# Designing a minibinder against a PqqD family protein

The target is a PqqD family protein, or possibly one domain of it, from candidate division MSBL1. Its site spans exposed strand edges and a neighbouring helical surface, where hydrophobic patches lie among charged side chains.

Target sequence: MSNKLQKKGKLAKSEEGELVLMNDDDQVFEADRIVIAIWDRCEGDISSSELSEEISEKSGEDQDKIQAAVVKIVDQLENANLLKTTE

Starting 70-residue minibinder: QFYRFRPRPIGSARPGAPGYVFVRIVDRRRYRRELDRALERAPRALYRYADIMERAARAGRTVEEEEALQ

Predicted structure:
Amino acid sequence: MSNKLQKKGKLAKSEEGELVLMNDDDQVFEADRIVIAIWDRCEGDISSSELSEEISEKSGEDQDKIQAAVVKIVDQLENANLLKTTE
Amino acid sequence: QFYRFRPRPIGSARPGAPGYVFVRIVDRRRYRRELDRALERAPRALYRYADIMERAARAGRTVEEEEALQ
């Protein structure tokens, strides 16, 4: 059963002009651009496997290897209260 | 260079809170093209990270420990 991913929080900019993520508790996180991109894609319409397939198709890379990284990124975003899984 | 996939806390946006940082909320739609480009151009980094994670798991090390050995 595929669970969809829903981003939480907001995209913001630091005084230095860097993109940052702010969760619903007003905590601010810096993150690599790929992590921010994955977060932004998660609008409640895509599971981690579907997201990994999308990235794999665009790049030609092996979906299983991409998914391993995506699963870790999703876990870290959930730990930061920036993402949740819906059923 | 190893990508840092853990979001790193840098402070609170709440005025008056300990560790206050000033941020401006931005419209994510203005950055959609840049973020889409990151997804298109970073798949090799994701692939390399997945390989490092697999090797770390086999060795019983954290990803950070495995990366330091590269």

None of these binders was made or tested, so structures and binding outcomes alike are computed. Each trial mutates the reference, the best design so far, and is compared with it. Residues belong to the binder unless identified as the target's.

## 1. What do proline 9 to serine and arginine 24 to asparagine do?

The design is predicted to bind far worse. In the reference, strand residue Pro9 rests against target Phe29, and loop residue Arg24 pairs its backbone with target Lys13. The mutant cannot be placed reliably, so its contacts are unknown.

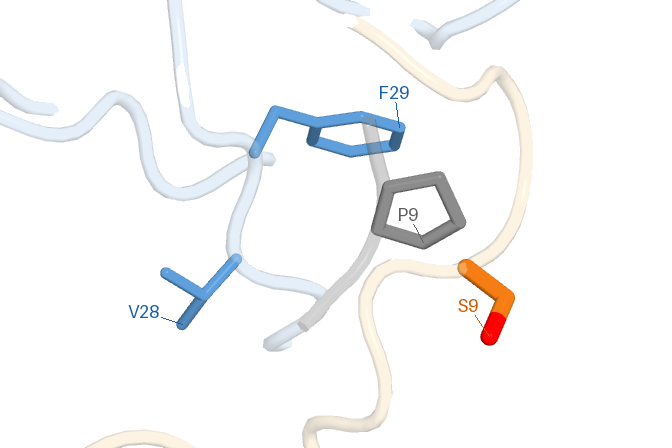
Proline 9 to serine near target Val28 and Phe29, with the old side chain gray, the new one orange and target residues blue. Each close-up shows one of several predicted models, with close polar atoms joined by dashes; the description keeps to bonds found in a majority of the models.

## 2. How do phenylalanine 5 to tyrosine and isoleucine 10 to glutamine fare?

Predicted binding is far worse. The binder shifts, and loop residue 5 leaves target Val35 and Ile73 for target Val28. Strand residues 10 and 11 both lose their backbone bonds to that valine. Added polarity may suit either hydrophobic contact poorly.

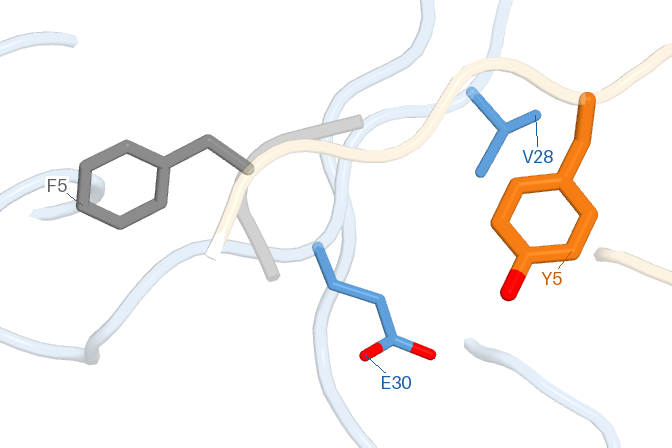
Phenylalanine 5 to tyrosine near target Val28 and Glu30, with the old binder superimposed on the new pose.

## 3. What about isoleucine 10 to arginine and valine 26 to tryptophan?

This pair is predicted to bind much worse. Ile10 and loop residue Val26 normally make backbone bonds to target Val28 and Leu11, respectively. Larger side chains might disrupt this pairing, but no dependable pose emerges to show it.

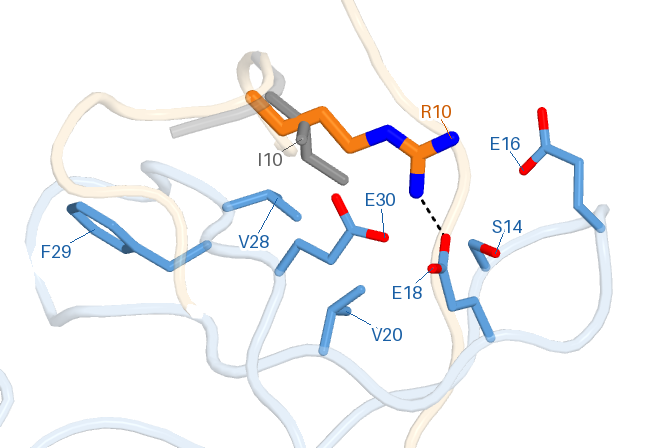
Isoleucine 10 to arginine near target Val20, Val28, Phe29 and Glu30.

## 4. What follows from glycine 11 to lysine and leucine 46 to valine?

Binding is predicted to be far worse. Lys11 forms a salt bridge with target Glu30, but Pro9 and Ile10 lose their hold on target Phe29 and Val28. In the helix, the shorter Val46 no longer reaches target Ile55. Either loss could outweigh the new bridge.

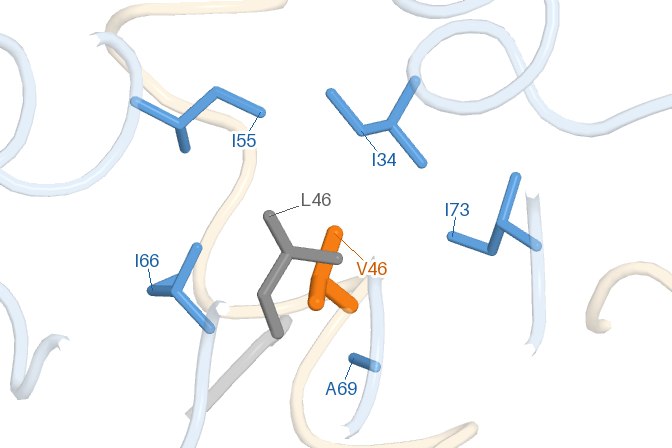
Leucine 46 to valine among target Ile34, Ile55, Ile66 and Ala69.

## 5. What do phenylalanine 22 to aspartate and isoleucine 25 to leucine do?

The design is predicted to bind far better and becomes the reference, carrying both loop mutations forward. Asp22 still touches target Glu15, despite their like charges, while Leu25 keeps target Lys10 but loses target Met22. These local contacts do not explain the gain. Elsewhere, Phe5 meets target Asp32 and Glu54 bridges to target Lys65.

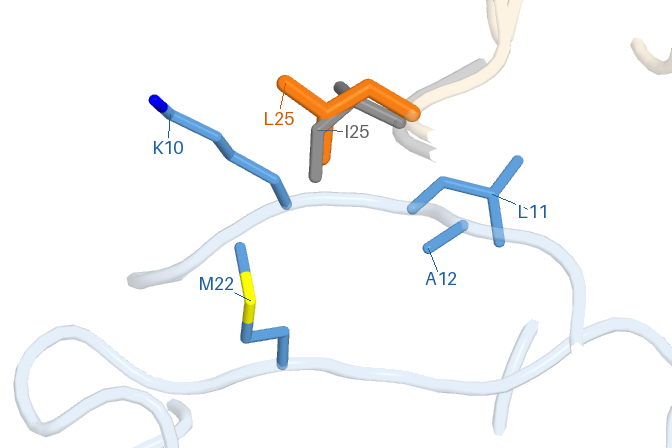
Isoleucine 25 to leucine near target Lys10 and Met22.

## 6. How do valine 23 to tyrosine and proline 43 to isoleucine fare?

Together they are predicted to bind worse. Loop residue 23 keeps target Ala12 but trades target Lys13 and Val28 for Met22. Helix residue 43 moves from target Ile55, Ser59 and Glu61 to Ile66. The tyrosine ring may fit poorly where valine touched two target strands.

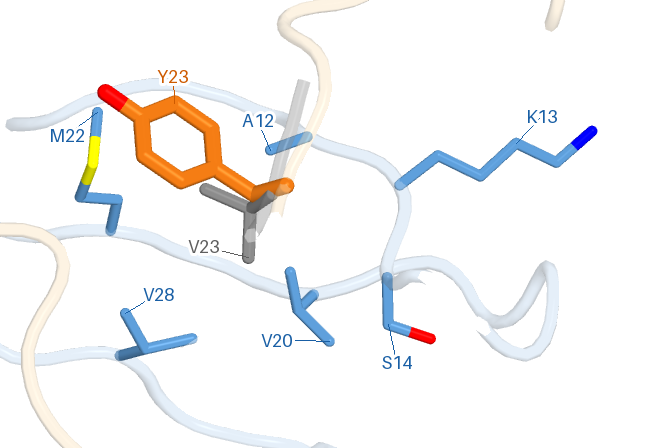
Valine 23 to tyrosine near target Ala12, Lys13, Met22 and Val28.

## 7. What about tyrosine 47 to alanine and glutamate 54 to alanine?

This design is predicted to bind better, and both helix mutations enter the reference. Ala47 touches target Glu61 and Lys65, where tyrosine touched target Asp62 and Lys65. Ala54 gives up the bridge to that lysine. Farther away, Arg4 gains bonds to target Glu30 and Asp32, and Phe5 to target Gln76, so trimming the helix may let the binder settle differently.

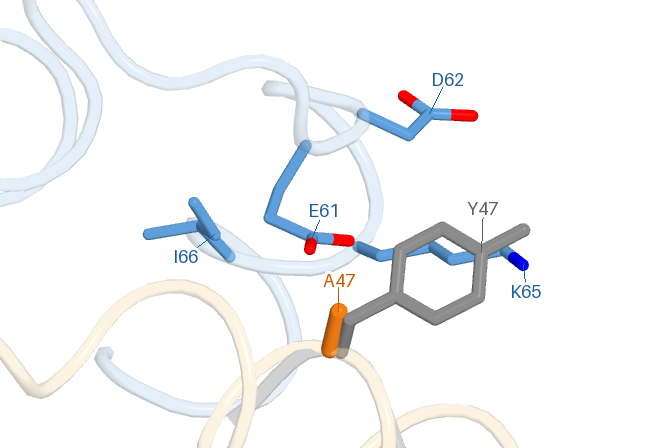
Tyrosine 47 to alanine near target Glu61, Asp62 and Lys65.

## 8. What follows from glutamate 34 to glutamine and arginine 44 to lysine?

Predicted binding is about the same, so the reference stays. Helix residue 34 replaces its salt bridge to target Arg33 with a hydrogen bond, which may be an adequate substitute. Residue 44 only grazes target Glu61 in either form.

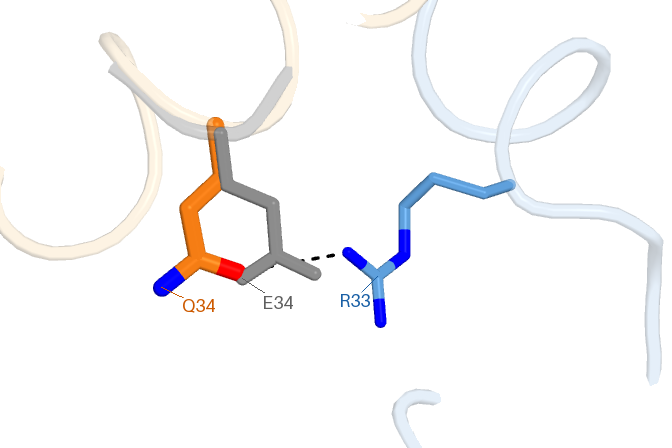
Glutamate 34 to glutamine beside target Arg33.

## 9. What do arginine 4 to lysine and glycine 11 to asparagine do?

The mutant is predicted to bind worse. Loop residue Lys4 preserves the bonds to target Glu30 and Asp32, and Asn11 still pairs with target Val28. However, Arg8 and Arg14 lose their salt bridges to target Glu30 and Asp26. A side chain at position 11 may disturb the surrounding strand.

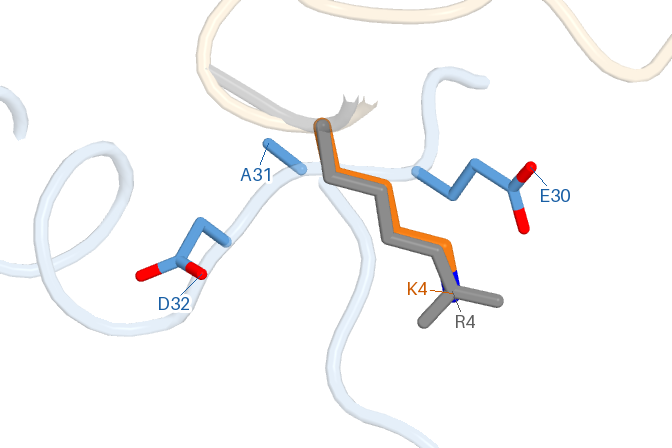
Arginine 4 to lysine near target Glu30, Ala31 and Asp32.

## 10. How do proline 9 to arginine and arginine 24 to serine fare?

Far worse binding is predicted. Arg9 retains target Phe29 and adds target Gln27, but Ser24 loses the backbone bond to target Lys13. Losing that bond or proline's rigidity could be responsible, but as in trial 1 the two positions change together.

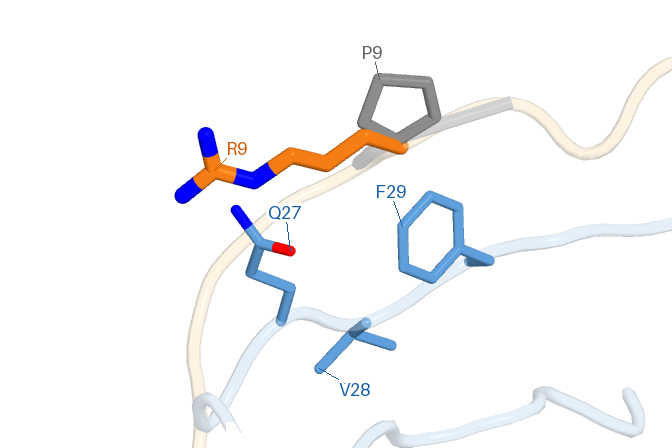
Proline 9 to arginine near target Gln27, Val28 and Phe29.

## 11. What about isoleucine 10 to tryptophan and leucine 39 to phenylalanine?

This pair is predicted to bind worse. Trp10 keeps its strand pairing and adds target Phe29, while helix residue 39 exchanges target Ile38 for Leu51. Arg4 and Phe5 lose bonds to target Glu30 and Gln76, suggesting that the rings fit at a cost elsewhere.

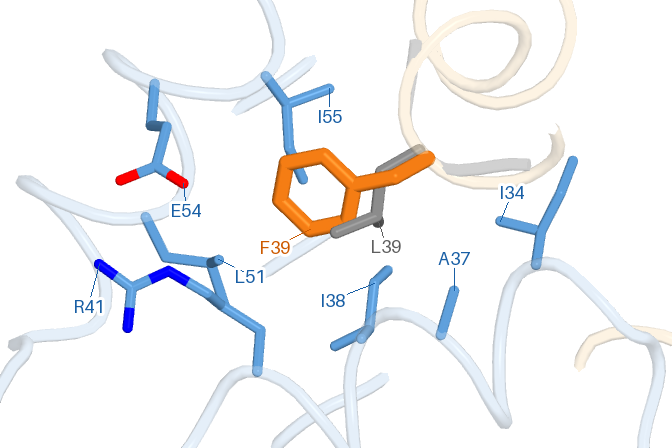
Leucine 39 to phenylalanine among target Ala37, Ile38, Arg41, Leu51 and Ile55.

## 12. What follows from glutamate 34 to tyrosine and leucine 39 to isoleucine?

The design is predicted to bind about equally well and is not kept. Tyr34 replaces the salt bridge to target Arg33 with packing and a backbone hydrogen bond, and also reaches target Leu19. Ile39 holds target Ala37 and Ile55 but loses target Ile38 and Arg41. Gains and losses may cancel.

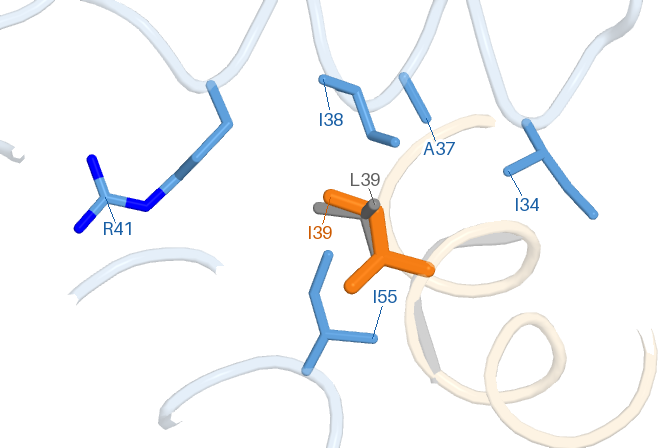
Leucine 39 to isoleucine near target Ala37, Ile38, Arg41 and Ile55.

## 13. What do proline 43 to glycine and aspartate 51 to glutamate do?

Predicted binding hardly changes, and the reference stands. Gly43 only brushes target Ile55, Ser59 and Glu61, where proline sat snugly. Along the helix, Glu51 loses aspartate's salt bridge to target Lys65. Neither set of contacts appears essential.

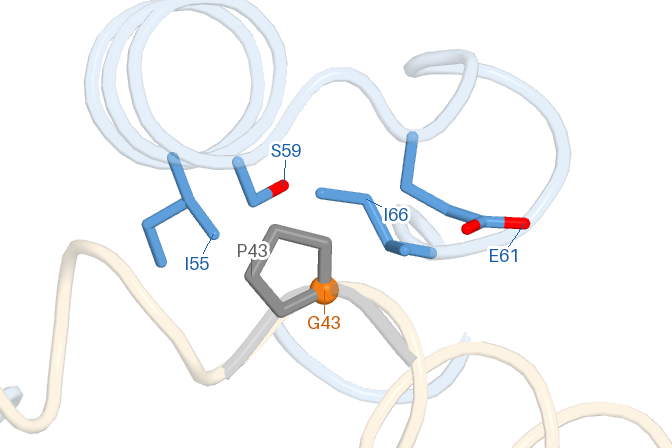
Proline 43 to glycine near target Ile55, Ser59, Glu61 and Ile66.

## 14. How do arginine 6 to methionine and glycine 11 to serine fare?

They are predicted to bind worse. Loop residue Met6 stays against target Gln76 and removes a like charge near target Lys72, while Ser11 still pairs with target Val28. Yet Val21 loses that valine, and Arg14 its bridge to target Asp26, again hinting that position 11 has little room.

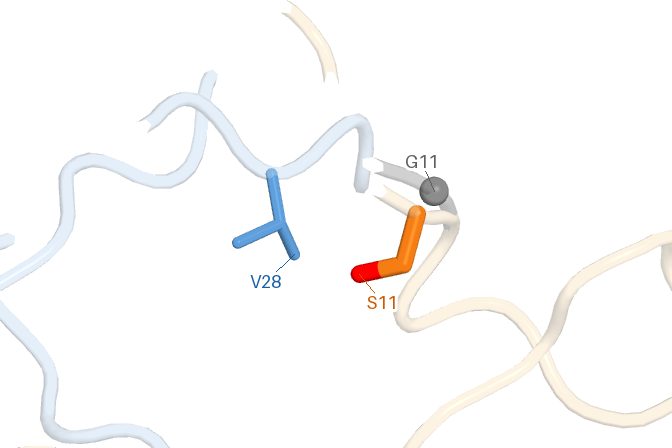
Glycine 11 to serine beside target Val28.

## 15. What about arginine 14 to histidine and valine 23 to tryptophan?

The prediction is worse binding. Loop residue His14 touches target Asp26 but lacks arginine's salt bridge to it and hydrogen bond to target Asp25. Trp23, like tyrosine earlier, trades target Lys13 and Val28 for Met22. Lost charge and added bulk are both plausible causes.

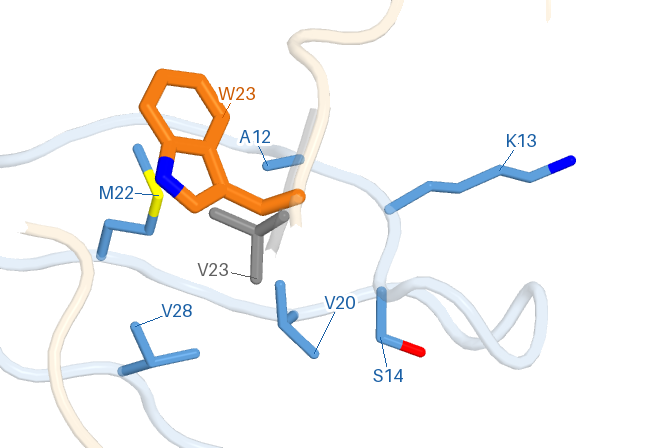
Valine 23 to tryptophan near target Ala12, Lys13, Met22 and Val28.

## 16. What follows from arginine 24 to methionine and alanine 47 to tyrosine?

This design is predicted to bind worse. Met24 keeps the backbone bond to target Lys13, and Tyr47 touches target Glu61 and Lys65 as alanine does, so local contacts explain little. Elsewhere, Pro7 loses target Leu77, and Arg4 switches its salt bridge from target Glu30 to Asp32, losing its backbone bond there.

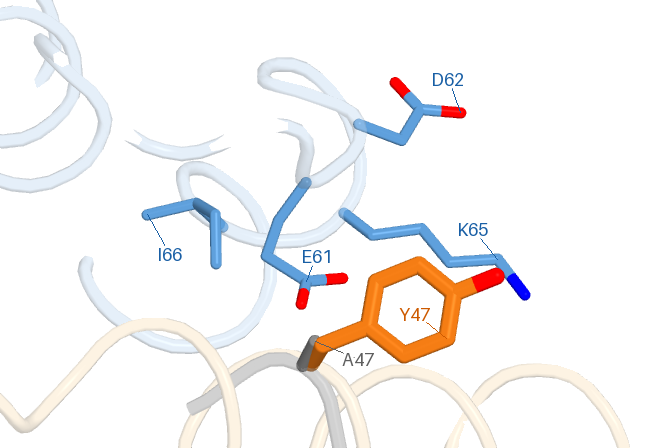
Alanine 47 to tyrosine near target Glu61, Asp62 and Lys65.

## 17. What do arginine 24 to methionine and alanine 50 to tryptophan do?

Binding is predicted to be worse. Met24 again pairs with target Lys13, and helix residue Trp50 keeps target Lys65 while adding target Ala68. Arg4's bridge switches and Pro7 loses target Leu77, as in trial 16. The shared methionine may be responsible, though both trials also add helix bulk.

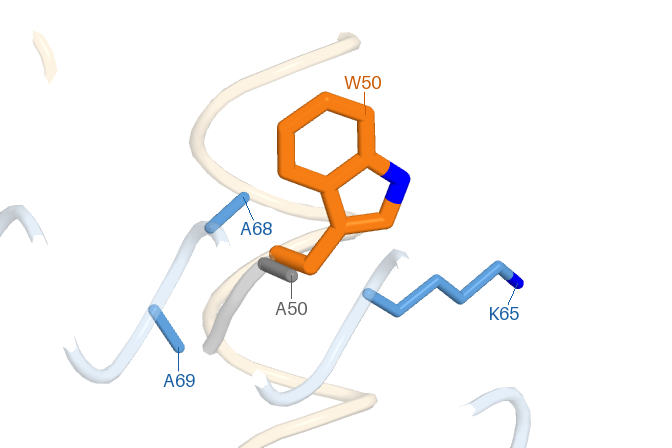
Alanine 50 to tryptophan near target Lys65, Ala68 and Ala69.

## 18. How do serine 12 to threonine and proline 43 to glycine fare?

The pair is predicted to bind much like the reference, which is retained. Strand residue 12 goes from a glancing contact to a hydrogen bond with the backbone of target Asp26. Gly43 again loosens packing around target Ile55, apparently at little cost.

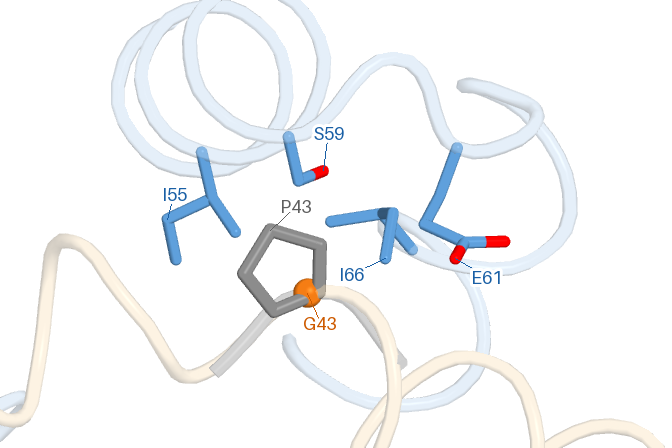
Proline 43 to glycine beside target Ile55, Ser59, Glu61 and Ile66.

## What this target wants from a binder

The best design comes from trial 7 and is predicted to bind far better than the start. It carries phenylalanine 22 to aspartate, isoleucine 25 to leucine, tyrosine 47 to alanine and glutamate 54 to alanine.

Final sequence: QFYRFRPRPIGSARPGAPGYVDVRLVDRRRYRRELDRALERAPRALARYADIMARAARAGRTVEEEEALQ

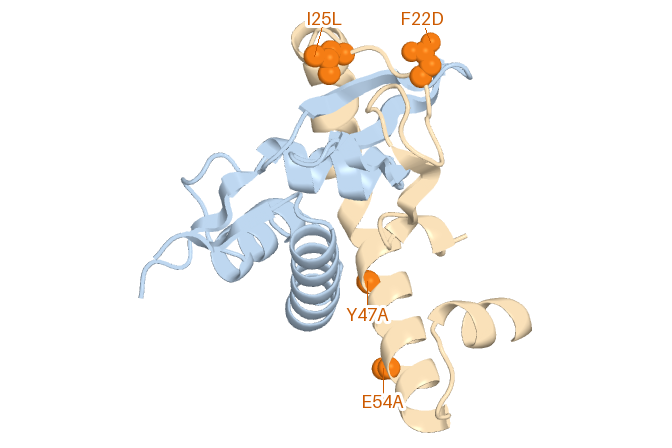
The final complex, with the target pale blue, the binder pale orange and the mutated side chains as orange spheres.

The predictions favor backbone pairing along two target strands: Arg8, Ile10 and Gly11 with target Glu30 and Val28, and Arg24 and Val26 with target Lys13 and Leu11. Around these bonds they favor proline at 9, glycine at 11, arginine at 24 and compact hydrophobic side chains at 10, 23 and 26, along with Asp22 and Leu25 together. Arginines at 4 and 14 meet acidic target residues, while Phe5, Leu35, Leu39 and Leu46 cover hydrophobic parts of the target's helices. Alanines at 47 and 54 are favored as a pair, whereas position 34 tolerates glutamine or tyrosine, and 43 tolerates glycine.

Because every mutation comes with a partner, these preferences are inferences. They argue against any side chain at 11, large rings at 10, 23 or 26, and new contacts gained at the expense of strand pairing.